# A helical minibinder against Lactococcus adenylate cyclase

The surface this binder covers on Lactococcus adenylate cyclase is built from short stretches of helix and the loops beside them, with hydrophobic and charged side chains close together. The binder meets it with its first and third helices. All structures and binding effects here are computed rather than measured, so they may be mistaken.

Target sequence: MIEKEYKILLSSFQYEKIKQILEFSEFREQNNYYYETELFELVNKGLTTRIRAVRDEYLFQIKNKLKNKVHGVTTKEEFEQSIKEIPKVIEVEKIENILGFKLNIDSKYAYNIGVLNTKRYICYMNDCEIALDKNEYLGKTDFELEIEFCENESQALDIIDSLNLDKTMSPVGKYKRFLLEKMKHQKKVIEKYE

Starting binder: SKMSPEELVAELRRVRKKYYQMKIAGEAGDPPTKEELEEAARELVSIIAEAEKKIGEMSPETLASYRVKQAQAKEIVEEVKRAQ

The two are predicted to dock like this:
């Protein structure tokens, strides 16, 4: 499945303002359990590997970042399947079998490296799906707006403009922000015990 | 070099991990310096040169592991060169 979307990092003020302006039809809480090799090989290959938990449902997901010719638009190939539990490890061979190609990396296993919680409000406008997210991970909170579209890029841009936002302020995705924060925490732990 | 073949292979992993972490930080808006990237590339080249002198000492398992890690290290070195 190919996804096209804009992602915009929000201040807490912008989050609260948008929450008041839009009429959201759906709310859900989700947890992303991220999986990575010790050497960060999956993210270096452009992959996000996670188990997304919503209520009692677990989805094993692999997102493969595709090269993007349109500024500000993220394009990813997504693979997903239902699973019954959150394992400690996932075999790299399983990931390769789902992708249909070899990654040519050392590691045989990807490990659960932590969780990102998201409170998500969803609405639909002009054939676009809008998600307003409050994310919590590793003691950090951030906020973002995602606008997913198929054919209606101009209508997605109209929504961004109507909310007084700038599409060029698109951040790195949730997983890379999670990884950066995890590396900061590891650095702080080392310095504390020197 | 005083390092065994196995220790040299482990050093390849350590330096590659450092490089990949710098790449993540760069994509998240905290880029490494040019000097940090070039130092990692030079370190990989140095480790490979040392390991090549000791190929005759490697078990079949160590040699197979080394060749995989060498190829990935060379990919990093080439990536750093292209950024020049």
């Amino acid at each position: 499945m190919i996804e096209k979307e804009y992602k915009i990092l929000l201040s807490s003020f912008q989050y609260e303002k948008i929450k008041q302006i839009l009429e959201f039809s759906e709310f859900r809480e989700q947890n992303n359990y991220y999986y990575e090799t010790e050497l960060f090989e999956l993210v270096n290959k452009g992959l996000t590997t996670r188990i997304r938990a919503v209520r009692d449902e677990y989805l094993f997901q692999i997102k493969n970042k595709l090269k993007n010719k349109v500024h500000g638009v993220t394009t990813k190939e997504e693979f997903e399947q239902s699973i019954k539990e959150i394992p400690k490890v996932i075999e790299v061979e399983k990931i390769e079998n789902i992708l249909g190609f070899k990654l040519n990396i050392d590691s045989k296993y990807a490990y659960n490296i932590g969780v990102l919680n998201t409170k998500r409000y969803i609405c639909y406008m002009n054939d676009c799906e809008i998600a307003l997210d409050k994310n919590e991970y590793l003691g950090k909170t951030d906020f973002e707006l995602e606008i997913e579209f198929c054919e209606n890029e101009s209508q997605a841009l109209d929504i961004i403009d109507s909310l007084n936002l700038d599409k060029t302020m698109s951040p790195v995705g949730k997983y890379k922000r999670f990884l950066l924060e995890k590396m900061k925490h590891q650095k702080k732990v080392i310095e504390k015990y020197e | 070099s005083k390092m065994s073949p196995e220790e040299l292979v482990a050093e390849l992993r350590r330096v590659r991990k450092k490089y990949y972490q710098m790449k993540i930080a760069g994509e998240a808006g905290d880029p490494p310096t040019k000097e940090e990237l070039e130092e990692a590339a030079r370190e990989l080249v140095s480790i490979i040169a040392e390991a090549e002198k000791k190929i005759g000492e490697m078990s079949p398992e160590t040699l197979a592991s080394y060749r995989v890690k060498q190829a990935q290290a060379k990919e990093i070195v080439e990536e750093v060169k292209r950024a020049q």

Each variant is compared with the reference, the best design up to that point. Mutations always refer to the binder.

## Helix 1 and its neighbouring contacts

Introduce Y20F/A28L and what you get is a steep decline in predicted binding. In the starting design, Tyr20 rests against target Leu39 and Asn44, and Ala28 against target Leu180. The variant has no reliable bound model. Phenylalanine drops the hydroxyl and leucine adds branched bulk, and either could be responsible.

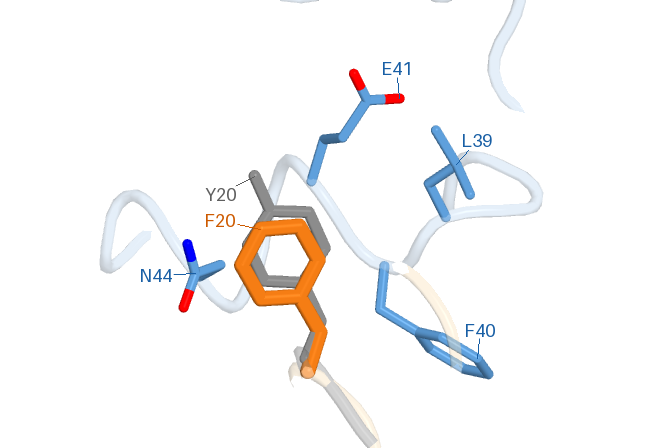
Y20F beside target Leu39, Phe40, Glu41 and Asn44, with the old side chain in gray, the new one in orange and target residues in blue. Throughout, dashed lines are the polar contacts of just the one model drawn; some don't hold up in repeat predictions, and the text doesn't count them.

The I24N/Q72V variant shows sharply reduced binding in the prediction. Ile24 sits among target Phe40, Val43, Leu179 and Met183, while Gln72 hydrogen-bonds to the backbone of target Asn104. The variant cannot be placed with confidence. I suspect the asparagine, since burying an amide among greasy side chains is usually costly.

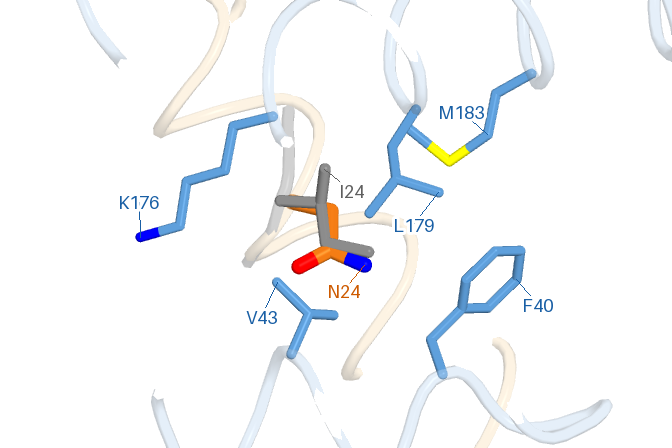
I24N, overlaid on the reference pose, with target Phe40, Val43, Leu179 and Met183.

Here is the computed call for K17E/Q21V: binding is far down. Lys17 pairs with target Glu38 and lies along Leu39 and Phe40, and Gln21 reaches target Phe40 and Met183. No dependable pose remains. Glutamate would face a like charge, and valine may be too short to replace glutamine.

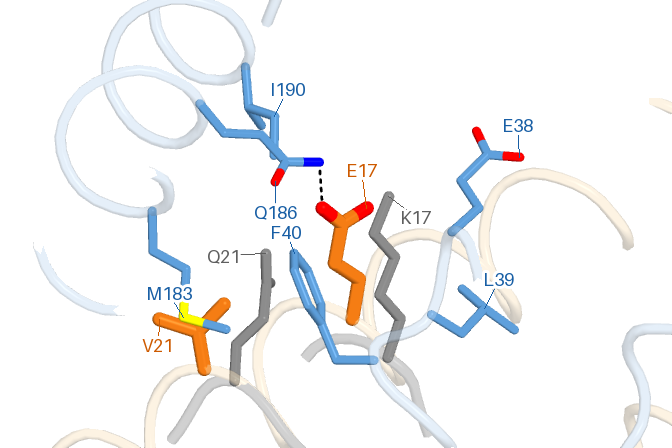
K17E/Q21V near target Glu38, Leu39, Phe40 and Met183.

Predicted binding after R16W/Q21H/K69Y is much worse than that of the reference. Arg16 forms salt bridges with target Glu41 and Asp106, and Lys69 also pairs with Asp106. Aromatic rings cannot supply those charges, and histidine changes the shape presented to target Phe40. With the pose uncertain, the blame cannot be divided.

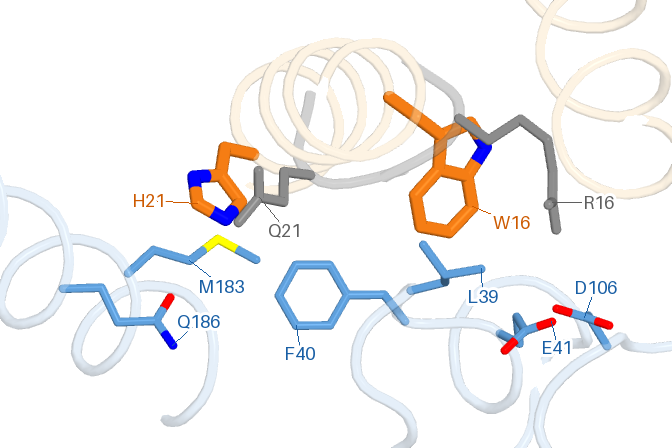
R16W/Q21H with target Leu39, Phe40, Glu41, Asp106 and Met183.

## Around the target's Asp106 loop

The K69A/Q72L variant shows better predicted binding. Ala69 gives up the salt bridge to target Asp106, and Leu72 trades the backbone hydrogen bond for packing against that same aspartate. Meanwhile, binder Tyr20 shifts from target Leu39 to Phe40, and binder Arg13 loses its pairing with target Glu38.

These contacts do not readily explain the gain, but the lost polar interactions are evidently dispensable here. Exposed salt bridges often contribute little, because water competes for both partners. This variant becomes the reference.

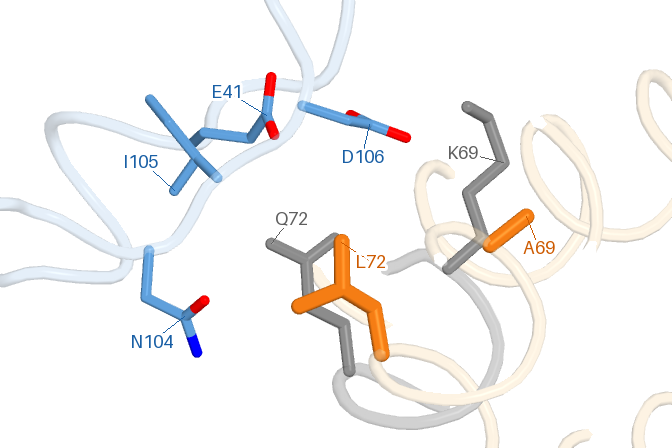
Q72L/K69A beside target Glu41, Asn104, Ile105 and Asp106.

Introduce R16A/L72F and what you get is a large drop in expected binding. Alanine removes Arg16's links to target Glu41 and Asp106, and phenylalanine puts a bigger, stiffer group where Leu72 meets Asp106. No trustworthy complex emerges. Arg16's salt bridges may matter more than Lys69's did, although the ring could also be at fault.

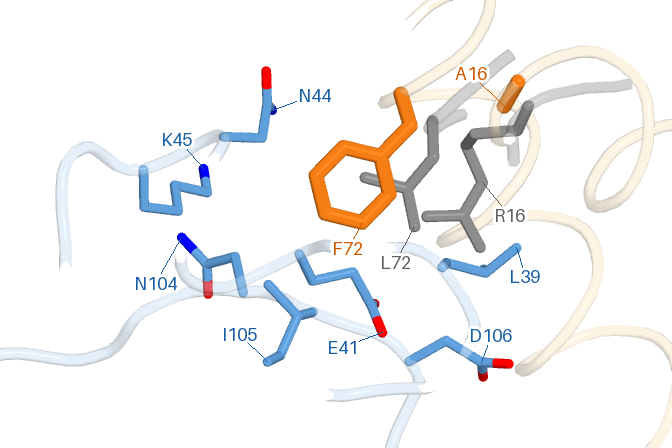
L72F/R16A with target Leu39, Glu41, Asn104 and Asp106.

The E61R/A64S/V68E variant shows greatly reduced binding in the model. Position 61, previously clear of the target, now grazes its Asp106 and Lys108, while position 64 stays out of contact. Val68 lay against target Asp106, whereas Glu68 only brushes it, along with Lys45 and Asn104. Putting one carboxylate beside another is a plausible cause, and a new hydrogen bond from binder Ser65 to Asp106 does not compensate.

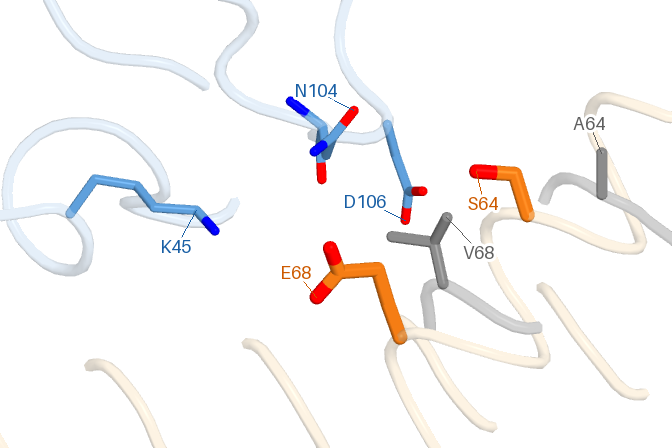
V68E/A64S near target Lys45, Asn104 and Asp106, with the reference binder overlaid on the new pose.

## The hydrophobic patch and its rim

Here is the call for R16K/I24Q: predicted binding is sharply down. Lysine keeps the charge, but lacks the broad guanidinium group that lets Arg16 engage target Glu41 and Asp106 together. Glutamine again puts an amide into the patch around target Phe40. Both are plausible liabilities, and the model settles on no clear pose.

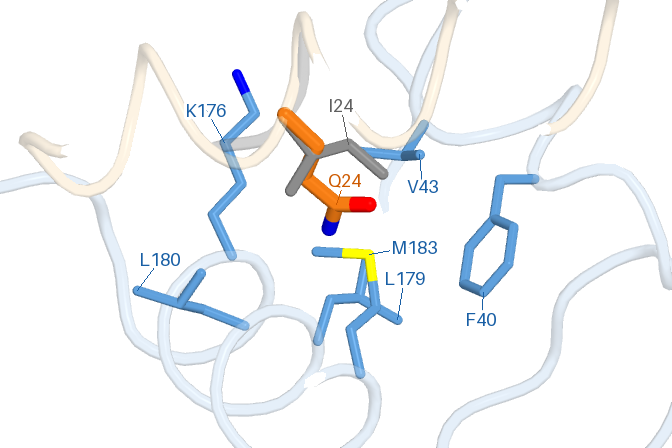
I24Q, overlaid on the reference pose, among target Phe40, Val43, Leu179 and Met183.

Modelled binding after I24Y/E27D is far worse than that of the reference. Tyrosine may be too large for the space Ile24 fills, and aspartate shortens the side chain with which Glu27 reaches target Lys176. The binding geometry is unresolved, so both explanations are inferences.

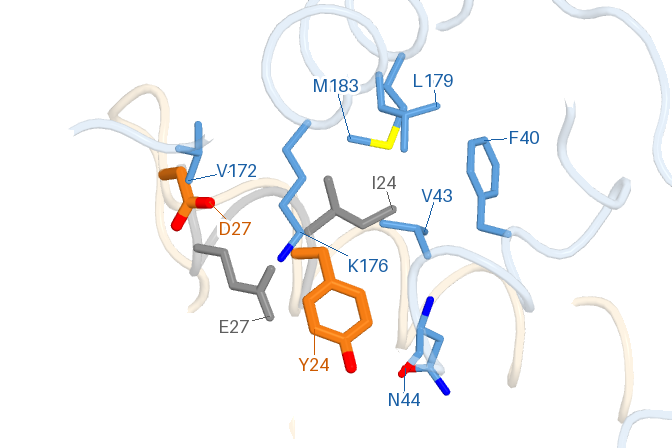
I24Y/E27D, overlaid on the reference pose, with target Phe40, Val43, Lys176 and Leu179.

The A28Y/E61R/Y66L variant shows improved predicted binding. Where Ala28 touched only target Leu180, Tyr28 also covers Val172 and Arg177. Arg61 lands near target Lys108, an unfavorable charge pairing on its face, and position 66 stays off the interface. Binder Arg13 gains a hydrogen bond to target Ser107, Arg16 settles against target Leu39, and Tyr20 moves back from Phe40 to Leu39.

The tyrosine's extra coverage is the likeliest explanation, though it is not tested alone. Leucine here belonged to a losing pair, so bulk is no guarantee. All three mutations carry forward into the new reference.

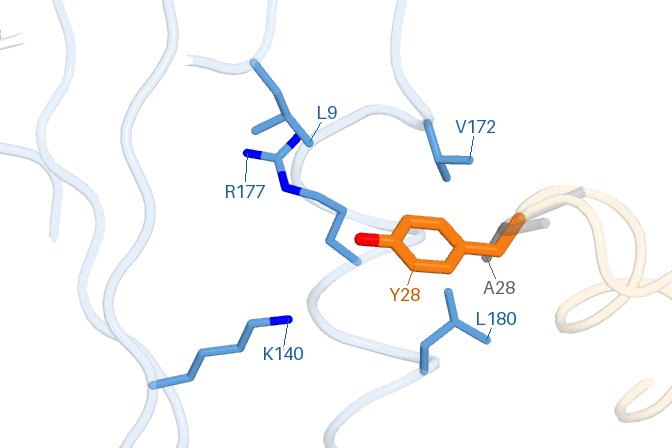
A28Y with target Val172, Arg177 and Leu180.

Introduce S1G/A25E and what you get is essentially no shift in predicted binding. Position 1 is away from the target either way. Ala25 only skims target Leu180 and Met183, while Glu25 lies against both and forms a salt bridge with target Lys187. The cost of partly shielding a charge from water may offset the new contacts. The reference stays as it is.

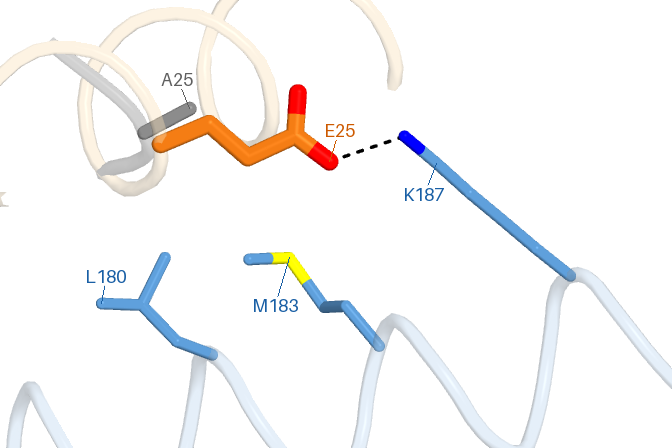
A25E beside target Leu180, Met183 and Lys187.

## Polar contacts along helices 1 and 3

The K23Q/R61N/S65N variant shows heavily reduced binding in the calculation. Lys23 makes only glancing contact with target Asn44, and replacing Arg61 should relieve repulsion from target Lys108. Ser65, however, sits against target Asp106 and hydrogen-bonds to it. Asparagine may fit poorly there and also tends to weaken helices, but there is no firm pose to check.

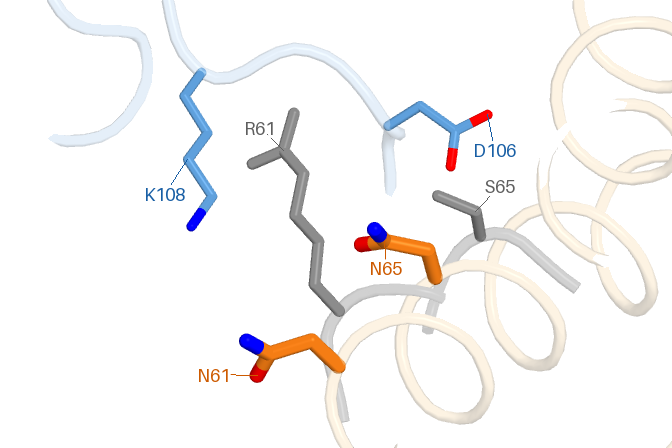
S65N/R61N near target Asp106 and Lys108.

Here is the predicted call for R16E/K17L/K23H: binding is a long way down. Glu16 would face target Glu41 and Asp106, turning attraction into repulsion. The variant also replaces Lys17, which lies along target Leu39 and Phe40, and the peripheral Lys23. Its placement is unreliable, and the charge reversal is my main suspect.

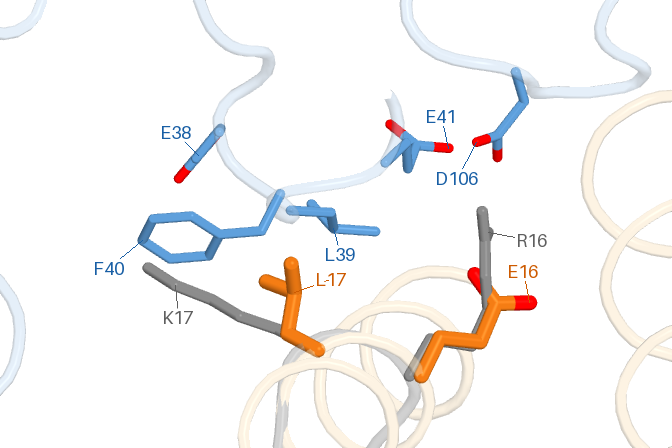
R16E/K17L, overlaid on the reference pose, with target Glu38, Leu39, Phe40, Glu41 and Asp106.

Expected binding after R16F/Y20Q/I24V is much worse than that of the reference. Phenylalanine cannot form Arg16's salt bridges, glutamine removes the ring lying against target Leu39, Glu41 and Asn44, and valine trims Ile24 within the hydrophobic patch. No convincing complex is found, so this does not tell us whether valine alone would be tolerated.

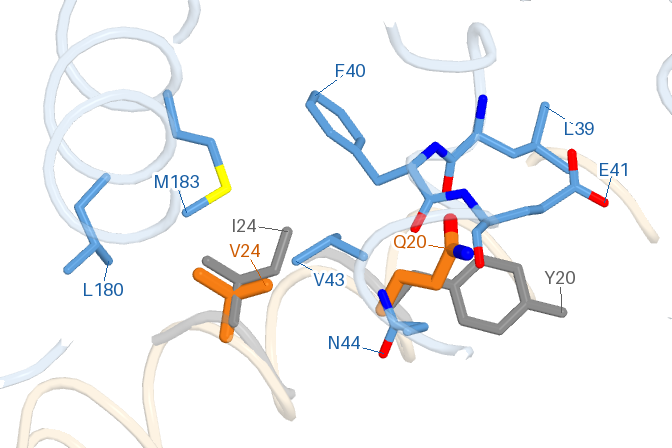
I24V/Y20Q, overlaid on the reference pose, with target Leu39, Phe40, Val43, Asn44 and Met183.

The Y20A/E27R/V68A variant shows far poorer predicted binding. The alanines strip away Tyr20's ring and shrink Val68, which in this reference touches target Ile105. Arg27 would confront target Lys176 with a like charge. Any of these could explain why the model finds no secure placement.

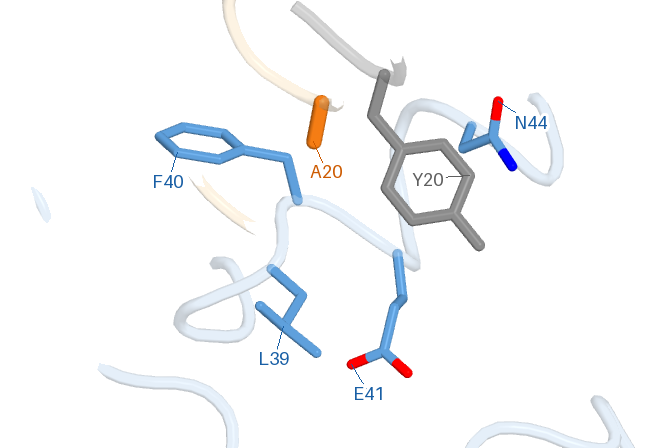
Y20A beside target Leu39, Phe40, Glu41 and Asn44.

## What this surface asks of a binder

The best design combines K69A/Q72L with A28Y/E61R/Y66L. It is predicted to bind far better than the start, with a confidently modelled interface.

Final binder: SKMSPEELVAELRRVRKKYYQMKIAGEYGDPPTKEELEEAARELVSIIAEAEKKIGEMSPRTLASLRVAQALAKEIVEEVKRAQ

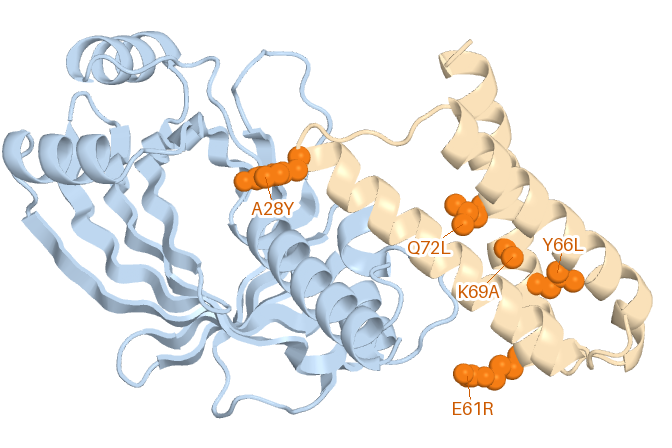
The final complex, with the target in pale blue, the binder in pale orange and side chains that differ from the start as orange spheres.

The predictions favor an interface carried mainly by helix 1. Binder Ile24 supplies a medium-sized hydrophobic side chain for target Phe40, Val43, Leu179, Leu180 and Met183, flanked by tyrosines at 20 and 28. Lys17 and Gln21 have the length to reach across target Phe40. Arg13 and Arg16 complement the acidic area around target Asp106, and Glu27 pairs with target Lys176. On helix 3, the favored arrangement is a small hydrogen-bond donor at 65 and a compact hydrophobe at 68, with no need for lysine at 69.

The models argue against polar or oversized residues at 24, acids at 16, 17 or 68, a positive charge at 27, and replacing Arg16 or Tyr20. Every variant changes several positions at once, so these preferences are inferred, and they are best supported at 16, 20 and 24, where varied substitutions all accompany large predicted losses.